The target is an antitoxin of the MbcA/ParS/Xre family from Oligoflexus, possibly a single domain of the full protein. Its site is largely helical, mixing hydrophobic side chains with several arginines, and takes in a loop near the N-terminus. The binder is a nanobody, numbered sequentially along its chain rather than by an antibody scheme. All structures and binding effects described here are computed, and none is measured.

Target sequence: MPNITAPSINQKERDRILTQAVLKAAGILALSQNDLSQIIGESEATMSRTFQGARTIRERSKEGELAVMLIRAFRSLDAIVGGKEQAIRHWFHTSNRHMGEMVPAELVKSVEGLSHVCAYLDAMRGKI

Starting nanobody: EVQLVESGGGLVQAGGSLRLSCVASGITLGDDIIAWYRQPPGNERDWVATIYGILIFYADSVKGRFTVSRDNAKNTLYLQMNSLEPEDTATYYCWDLNSFIWGQGTLVTVSS

Co-folded model of the target and the binder:
Amino acid sequence: MPNITAPSINQKERDRILTQAVLKAAGILALSQNDLSQIIGESEATMSRTFQGARTIRERSKEGELAVMLIRAFRSLDAIVGGKEQAIRHWFHTSNRHMGEMVPAELVKSVEGLSHVCAYLDAMRGKI
Amino acid sequence: EVQLVESGGGLVQAGGSLRLSCVASGITLGDDIIAWYRQPPGNERDWVATIYGILIFYADSVKGRFTVSRDNAKNTLYLQMNSLEPEDTATYYCWDLNSFIWGQGTLVTVSS
């Protein structure tokens, strides 16, 4: 019997899917275009083009790695609060004693802060 | 190992409805980006919908007619297809972004 090769999703399509998820998650997290540019290390001009659909976030890049970390933090928070968008937004923008009285939305603007938020939310969810 | 098994396809009249299922093992569906794709006879595959946690996206051609949902207890993803048109005839696949795994697909035939 001949092997039927499953359709493959090329890298361009993967980048498109990742970009959709990141931009929507940023919207639910109430992160501005400028906030997102700082989080994933792109210029405001580049991020403007991304929001307009003129480019994608490349999965195989530093930008893509940071974007994946952000949506994983979003997913863990989503799971913790049971999918309630208002609760997601509230937690993300409220100072937190377990984060040194800092606001997660500000912490994620550095790699160290983003990693810390990811680890904290994973632990709260029970994934560690 | 990761497995995705699609089911629920069949023959349906235009205007009808059908619900497809994608049962997963080896992953937790909610934690990966999962997409529905379809391949019409003799054509390239088309993206249909994507789900990640509470994020759900649809292709313009199915928006308002198709709905994705998830049953975490059964680790199952659903595609509810309403107001079906002959152009929706295709083999439907679910696809996990991280593992590149998809099953044999399920055939949907919409007759006029």
């Amino acid at each position: 019997m001949p092997n039927i090769t499953a359709p493959s999703i090329n890298q361009k399509e993967r980048d498109r899917i990742l970009t959709q998820a990141v931009l929507k998650a940023a919207g639910i997290l109430a992160l501005s275009q400028n906030d997102l540019s700082q989080i994933i290390g792109e210029s405001e001009a580049t991020m403007s083009r991304t929001f307009q659909g003129a480019r994608t976030i490349r999965e195989r890049s530093k930008e893509g790695e940071l974007a994946v970390m952000l949506i994983r933090a979003f997913r863990s928070l989503d799971a913790i609060v049971g999918g309630k968008e208002q609760a997601i937004r509230h937690w993300f923008h409220t100072s937190n004693r377990h984060m040194g009285e800092m606001v997660p939305a500000e912490l994620v603007k550095s790699v160290e802060g983003l990693s810390h938020v990811c680890a904290y939310l994973d632990a709260m969810r029970g994934k560690i | 190992e990761v497995q995705l098994v699609e089911s629920g396809g069949g023959l349906v009249q235009a205007g009808g409805s059908l619900r497809l299922s994608c049962v997963a093992s080896g992953i937790t569906l909610g934690d990966d980006i999962i997409a529905w794709y379809r391949q019409p006879p003799g054509n390239e595959r088309d993206w249909v919908a994507t789900i990640y946690g509470i994020l759900i996206f649809y292709a313009d051609s199915v928006k308002g007619r198709f709905t994705v949902s998830r049953d975490n207890a059964k680790n199952t993803l659903y595609l509810q297809m309403n107001s079906l048109e002959p152009e929706d005839t295709a083999t439907y696949y679910c696809w996990d972004l991280n593992s590149f795994i998809w099953g044999q697909g399920t055939l949907v035939t919409v007759s006029s």

In the starting model, the binder's CDR2 lies across the target helices that carry A21 and F74. CDR1 reaches target R75 and R125, CDR3 meets target R14, and framework residues cover the target's N-terminal stretch. Each mutant is built on and compared with the current lead, which at first is the starting nanobody.

## Mutant 1: G53A/L55I

Both edits fall in CDR2, where G53 only grazes target R75 and D78, and L55 rests against target A21, K24, A25 and F74. Predicted affinity is far lower, and no reliable complex emerges. The added methyl group or the shifted branch point may disturb the loop, but this pair cannot distinguish them.

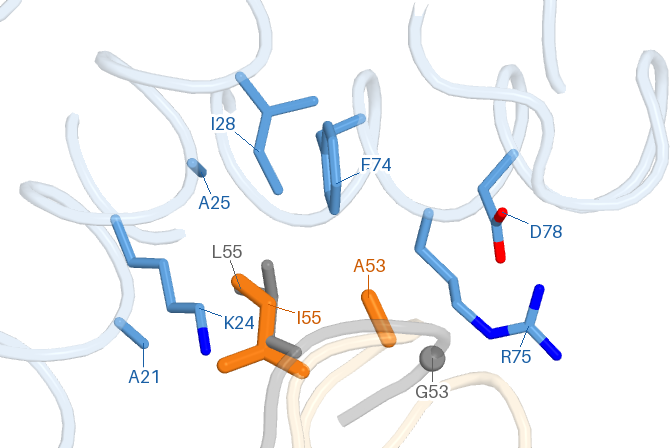
G53A/L55I near target A21, K24, F74 and R75, with old side chains in gray, new ones in orange and target residues in blue. Dashes in these pictures mark polar contacts in a single prediction; the discussion ignores those that don't recur across predictions.

## Mutant 2: I33M

I33, in CDR1, makes marginal contact with target I17, A21 and I71. The mutant is a much poorer predicted binder and has no dependable pose. Such light contacts do not explain the loss, though a long, unbranched side chain may support the neighbouring loops less well.

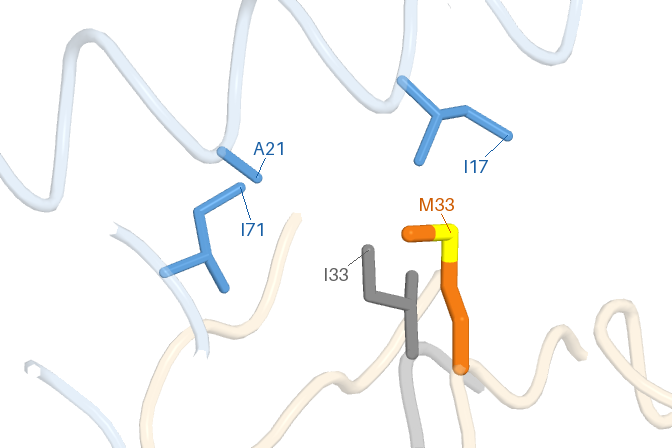
I33M with target I17, A21 and I71.

## Mutant 3: G53A

Here the glycine at the edge of target R75 and D78 is replaced alone. The mutant ranks far worse, again without a trustworthy placement. Alanine is thus enough to upset the prediction for the starting sequence, for reasons the contacts leave unclear.

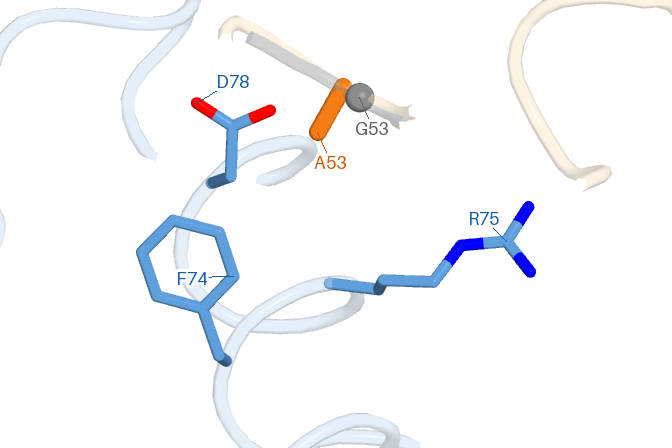
G53A with target F74, R75 and D78.

## Mutant 4: L97F/N98F

In CDR3, L97 lies against target R14 and hydrogen-bonds to it through the backbone, while N98 has no consistent partner. Predicted affinity is much higher, and this mutant becomes the current lead. F97 keeps both interactions with R14 and extends to target I17 and E59, and F98 settles on target V68. The rings probably bury surface that was left uncovered, although neither edit can be credited separately.

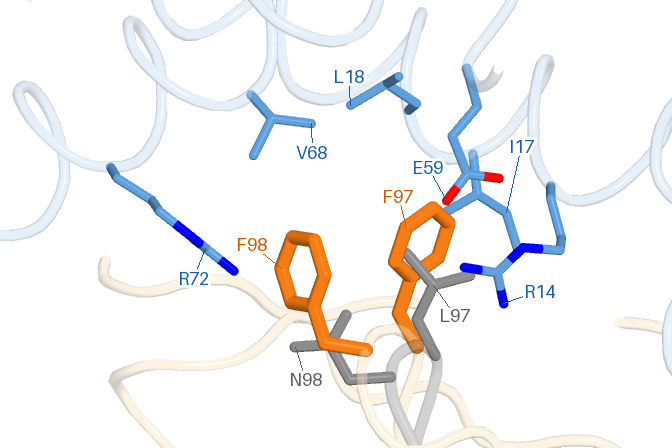
L97F/N98F with target R14, I17, E59 and V68.

## Mutant 5: I54A/F57M

In CDR2, I54 contacts target I28, F74, D78 and G83, with a backbone hydrogen bond to D78, and F57 covers target Q20, A21 and K24. The mutant comes out far behind in the prediction and finds no convincing pose. Shortening the isoleucine and removing the ring probably cost hydrophobic packing, in unknown shares.

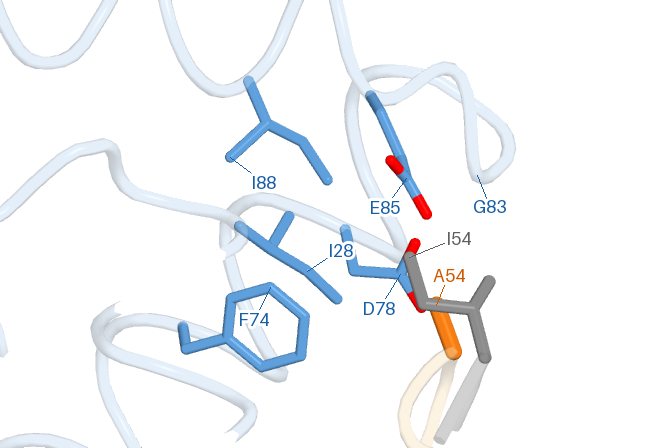
I54A with target I28, F74, D78 and G83.

## Mutant 6: I33L/F97M

I33 brushes target I17, A21 and I71, while F97 engages target R14, I17 and E59. Predicted affinity is essentially unchanged, so the current lead stays. L33 now packs against target I17, and M97 keeps the backbone bond and packing at R14 while exchanging I17 and E59 for target L18. Binder F98 also reaches target R72. A ring at 97 appears dispensable here, though the edits could be offsetting each other.

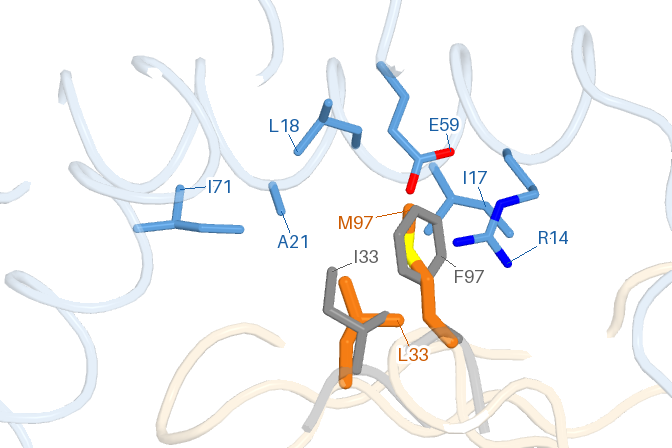
I33L/F97M with target R14, I17, L18 and E59.

## Mutant 7: F100W

F100, in CDR3, leans on target R14. The mutant ranks about level with the current lead and is not carried forward. W100 has the same partner, and binder F97 picks up target L18. Either ring can presumably lie along the arginine, with little for the larger one to add.

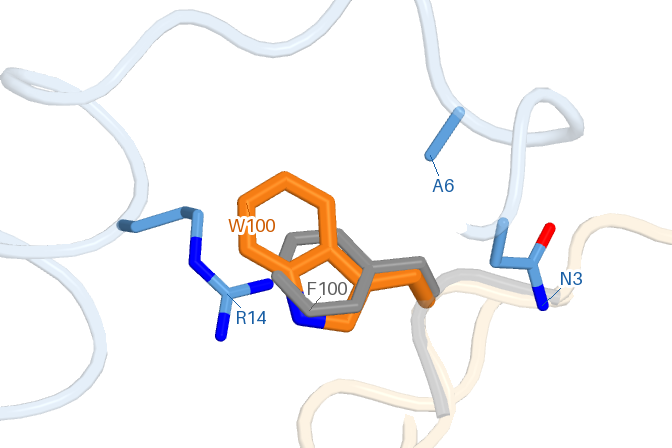
F100W with target N3, A6 and R14.

## Mutant 8: Y52I

Y52, in CDR2, packs against target I71 and R75 and hydrogen-bonds to the backbone of I71. The result is a far poorer predicted binder. I52 touches target A21, I71, F74 and R75 but cannot form the hydrogen bond. Its neighbours shift too: binder I54 loses target F74, and binder L55 trades target A21 for I28. Hydrophobic contact alone seems unable to replace the tyrosine's ring and hydroxyl.

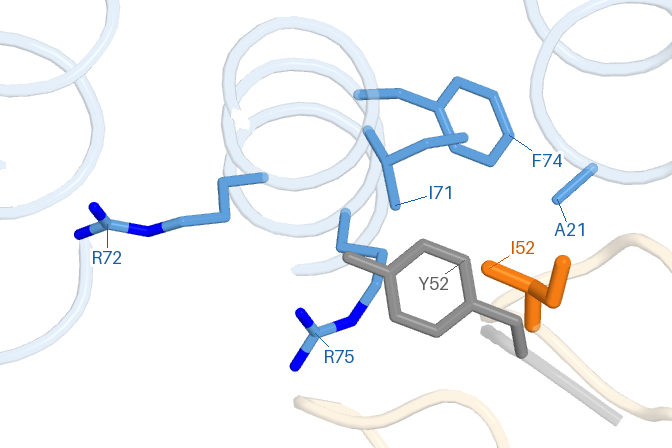
Y52I with target A21, I71, F74 and R75.

## Mutant 9: D31N/L55P

In the current lead, D31 of CDR1 forms a salt bridge with target R125, and L55 sits on target A21, K24, A25 and F74. Predicted affinity falls steeply, with no well-defined complex. Asparagine removes the charge, while proline shortens the side chain and constrains the CDR2 backbone. Either could be responsible.

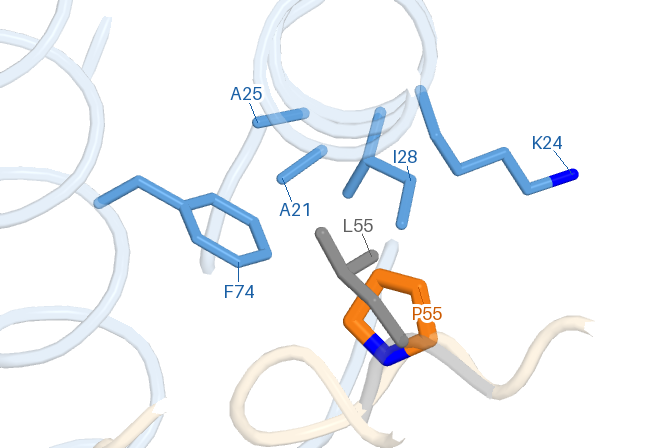
D31N/L55P laid onto the earlier design's pose, showing L55P with target A21, K24, A25 and F74.

## Mutant 10: L55K/F97W

L55 occupies the patch formed by target A21, K24, A25 and F74, and F97 lies over target R14, I17 and E59. This mutant ranks much worse and cannot be placed reliably. Lysine would bring a positive charge into a mostly nonpolar patch beside target K24, and tryptophan may be too bulky at 97, but their effects are not separated.

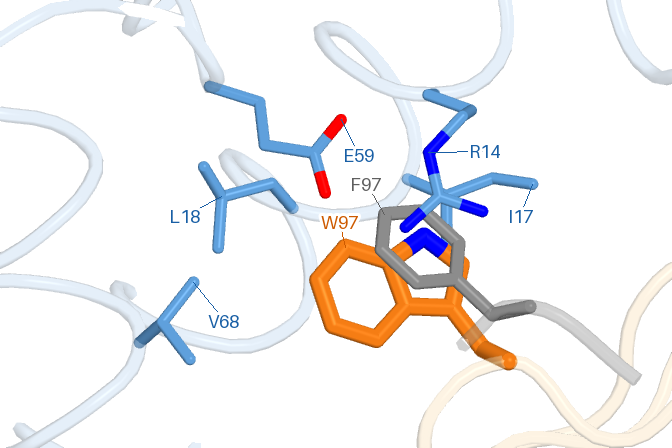
F97W with target R14, I17, L18 and E59.

## Mutant 11: I33V/Y52H

I33 is in loose contact with target I17, A21 and I71, whereas Y52 holds the backbone of target I71 and packs on I71 and R75. The pair comes out far behind in the prediction, lacking a credible pose. Histidine is probably too short to reproduce the tyrosine's hydrogen bond, and the smaller valine may contribute as well.

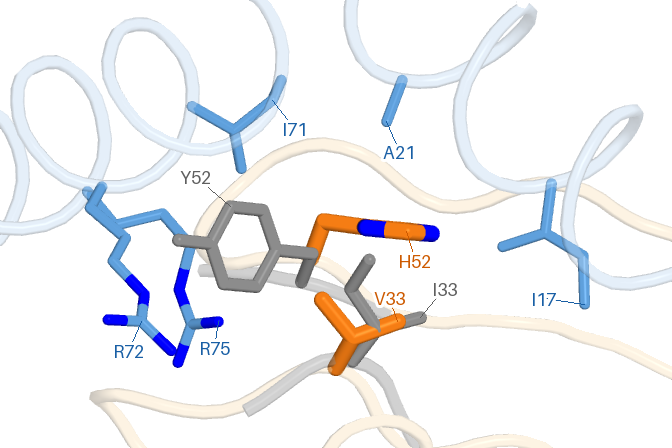
I33V/Y52H with target I17, A21, I71 and R75.

## Mutant 12: T50D

T50, in CDR2, scarcely reaches target I17 and Q20. With aspartate, predicted affinity is much lower. Yet D50 gains a hydrogen bond to target Q20, binder I33 closes on target I17, and binder F98 meets target R72. These contacts do not account for the result. One possibility is that partly burying a carboxylate costs more than the new bond repays.

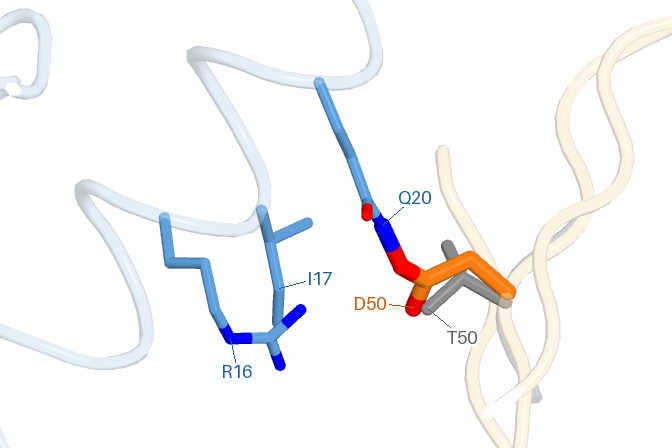
T50D with target R16, I17 and Q20.

## Mutant 13: F57H

F57 spreads over target Q20, A21 and K24. The histidine mutant is a much poorer predicted binder, with no secure placement. Because the edit stands alone, it suggests that a ring is not sufficient: this face of the helix seems to suit the larger, nonpolar surface of phenylalanine.

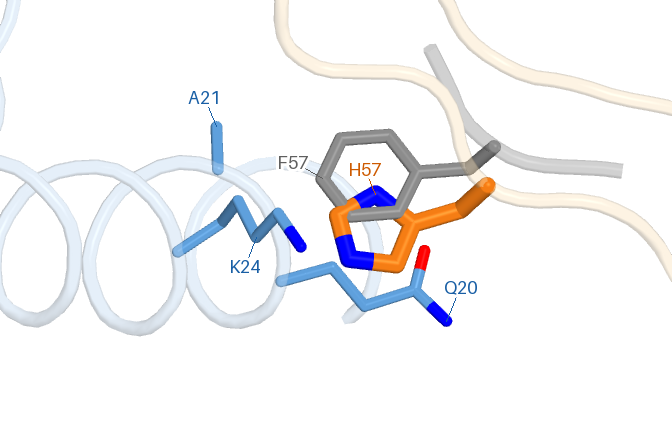
F57H with target Q20, A21 and K24.

## Mutant 14: G53A

The alanine edit is now made alongside F97 and F98, with G53 still just skimming target R75 and D78. The mutant ranks better and becomes the current lead. A53 packs against target F74, while binder I54 gives up its packing and backbone bond with target D78. The methyl group plausibly fills a small space beside F74. Since the same edit fares badly in the starting sequence, its benefit may depend on the revised CDR3 steadying the complex.

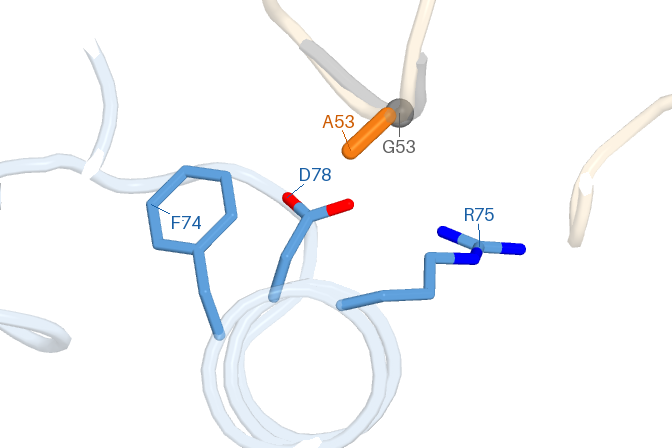
G53A with target F74, R75 and D78.

## Mutant 15: L55I

L55, now in a loop containing A53, still contacts target A21, K24, A25 and F74. Predicted affinity hardly moves, and leucine is retained. I55 exchanges target A21 for I28, and binder F97 gains target L18. Meanwhile binder F57 loses target A21, and binder R45 and W102 lose target P7. The patch appears to accept either branched side chain, consistent with G53A alone sufficing for the first mutant's loss.

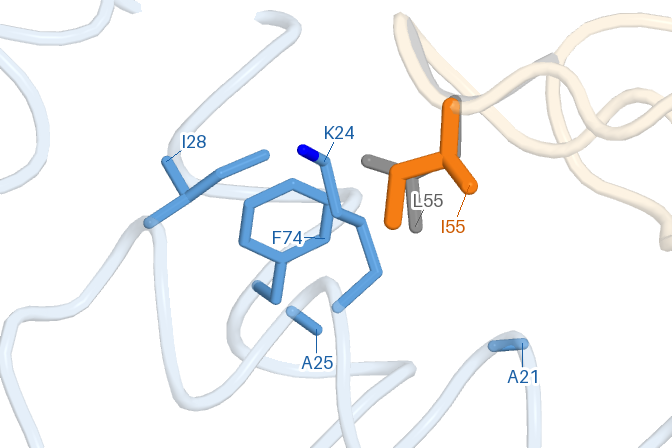
L55I with target A21, K24, A25, I28 and F74.

## Mutant 16: Y52D/F57D

Y52 is packed against target I71 and R75 and bonded to the I71 backbone, while F57 covers target Q20, A21 and K24. The mutant ranks far worse and yields no reliable pose. Although target R75 and K24 offer opposite charges, short carboxylates probably cannot make up for the lost rings. Both positions have already proved sensitive to single edits.

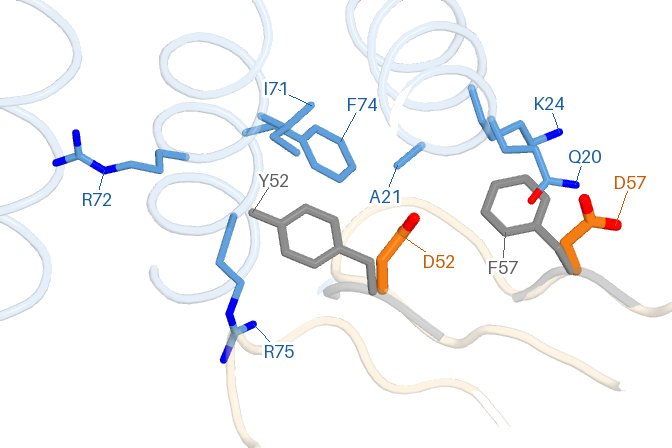
Y52D/F57D laid onto the earlier design's pose, with target Q20, K24, I71 and R75.

## Mutant 17: I56T

I56 lies in CDR2 but has no lasting contact with the target. The mutant comes out roughly even in the prediction, leaving the current lead in place. T56 also finds no steady partner, while binder A53 gains target D78 and binder W102 loses target P7. The position probably faces away from the interface and so tolerates a polar group.

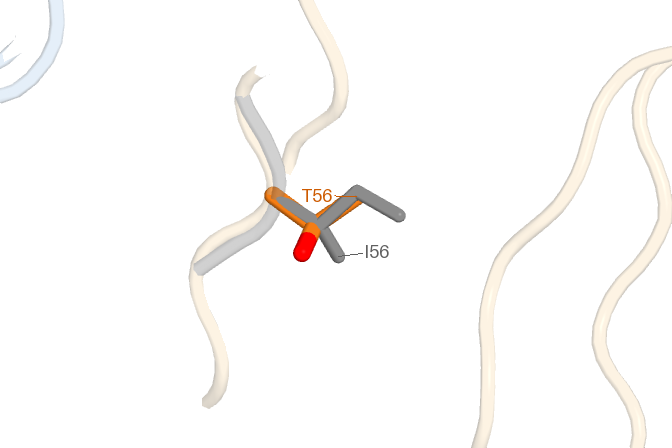
I56T, with no target residue close enough to be drawn.

## Mutant 18: Y52S

This edit replaces only the tyrosine that bonds to the backbone of target I71 and packs against I71 and R75. Predicted affinity is far lower, and no dependable complex forms in the model. Serine keeps a hydroxyl but lacks the ring that positions it, so both reach and packing are likely lost.

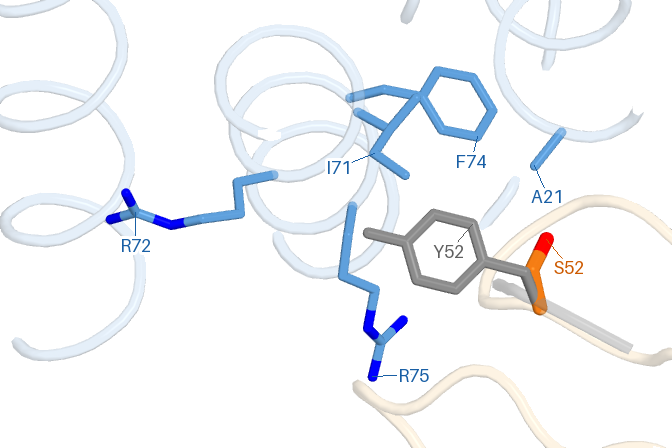
Y52S laid onto the earlier design's pose, with target I71, F74 and R75.

## What the target wants from a binder

The best design overall is mutant 14, which carries G53A/L97F/N98F. It ranks far better than the starting nanobody, and its interface is predicted with confidence.

Final nanobody: EVQLVESGGGLVQAGGSLRLSCVASGITLGDDIIAWYRQPPGNERDWVATIYAILIFYADSVKGRFTVSRDNAKNTLYLQMNSLEPEDTATYYCWDFFSFIWGQGTLVTVSS

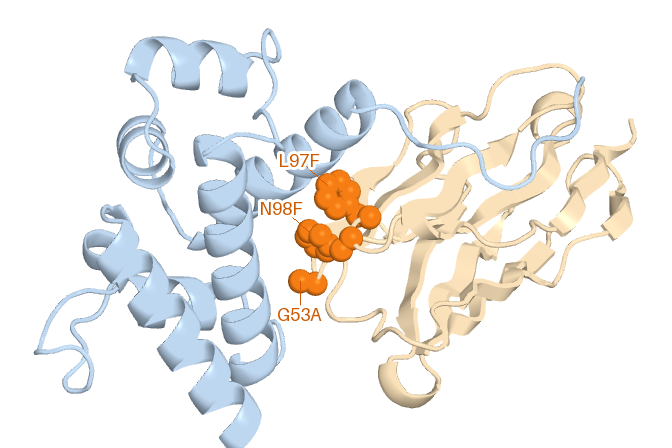
The whole final complex, with the target in pale blue, the binder in pale orange and the side chains that differ from the start as orange spheres.

The predictions favor a largely hydrophobic CDR2 spanning the target helices. Binder position 52 prefers tyrosine, which both packs on target I71 and R75 and bonds to the I71 backbone. Position 57 prefers phenylalanine over target Q20, A21 and K24, and position 55 accepts leucine or isoleucine beside target A25 and F74. I54 covers target I28 and F74, though its importance is not tested alone. Alanine at 53 adds contact with F74, but is favored only with the revised CDR3.

In CDR3, the predictions favor sizeable nonpolar side chains at binder positions 97 and 98, covering target R14, I17 and V68. The phenylalanine pair gives the largest predicted gain, and methionine at 97 is tolerated together with L33. Position 100 takes either phenylalanine or tryptophan against R14, and position 56 tolerates threonine. The final model also retains the salt bridges from binder D31 to target R75 and R125, along with framework contacts from binder Y37, R45, W47 and W102, none of which is edited in isolation.

The predictions argue against smaller side chains at binder position 52, a more polar ring at 57, aspartate at 50 and, at least in the starting sequence, methionine at 33. Proline or lysine at 55 and tryptophan at 97 are suspect, but appear only in pairs of edits. On this target, added contacts do not ensure higher predicted affinity, and the favored designs extend nonpolar coverage while leaving the aromatic residues at 52 and 57 in place.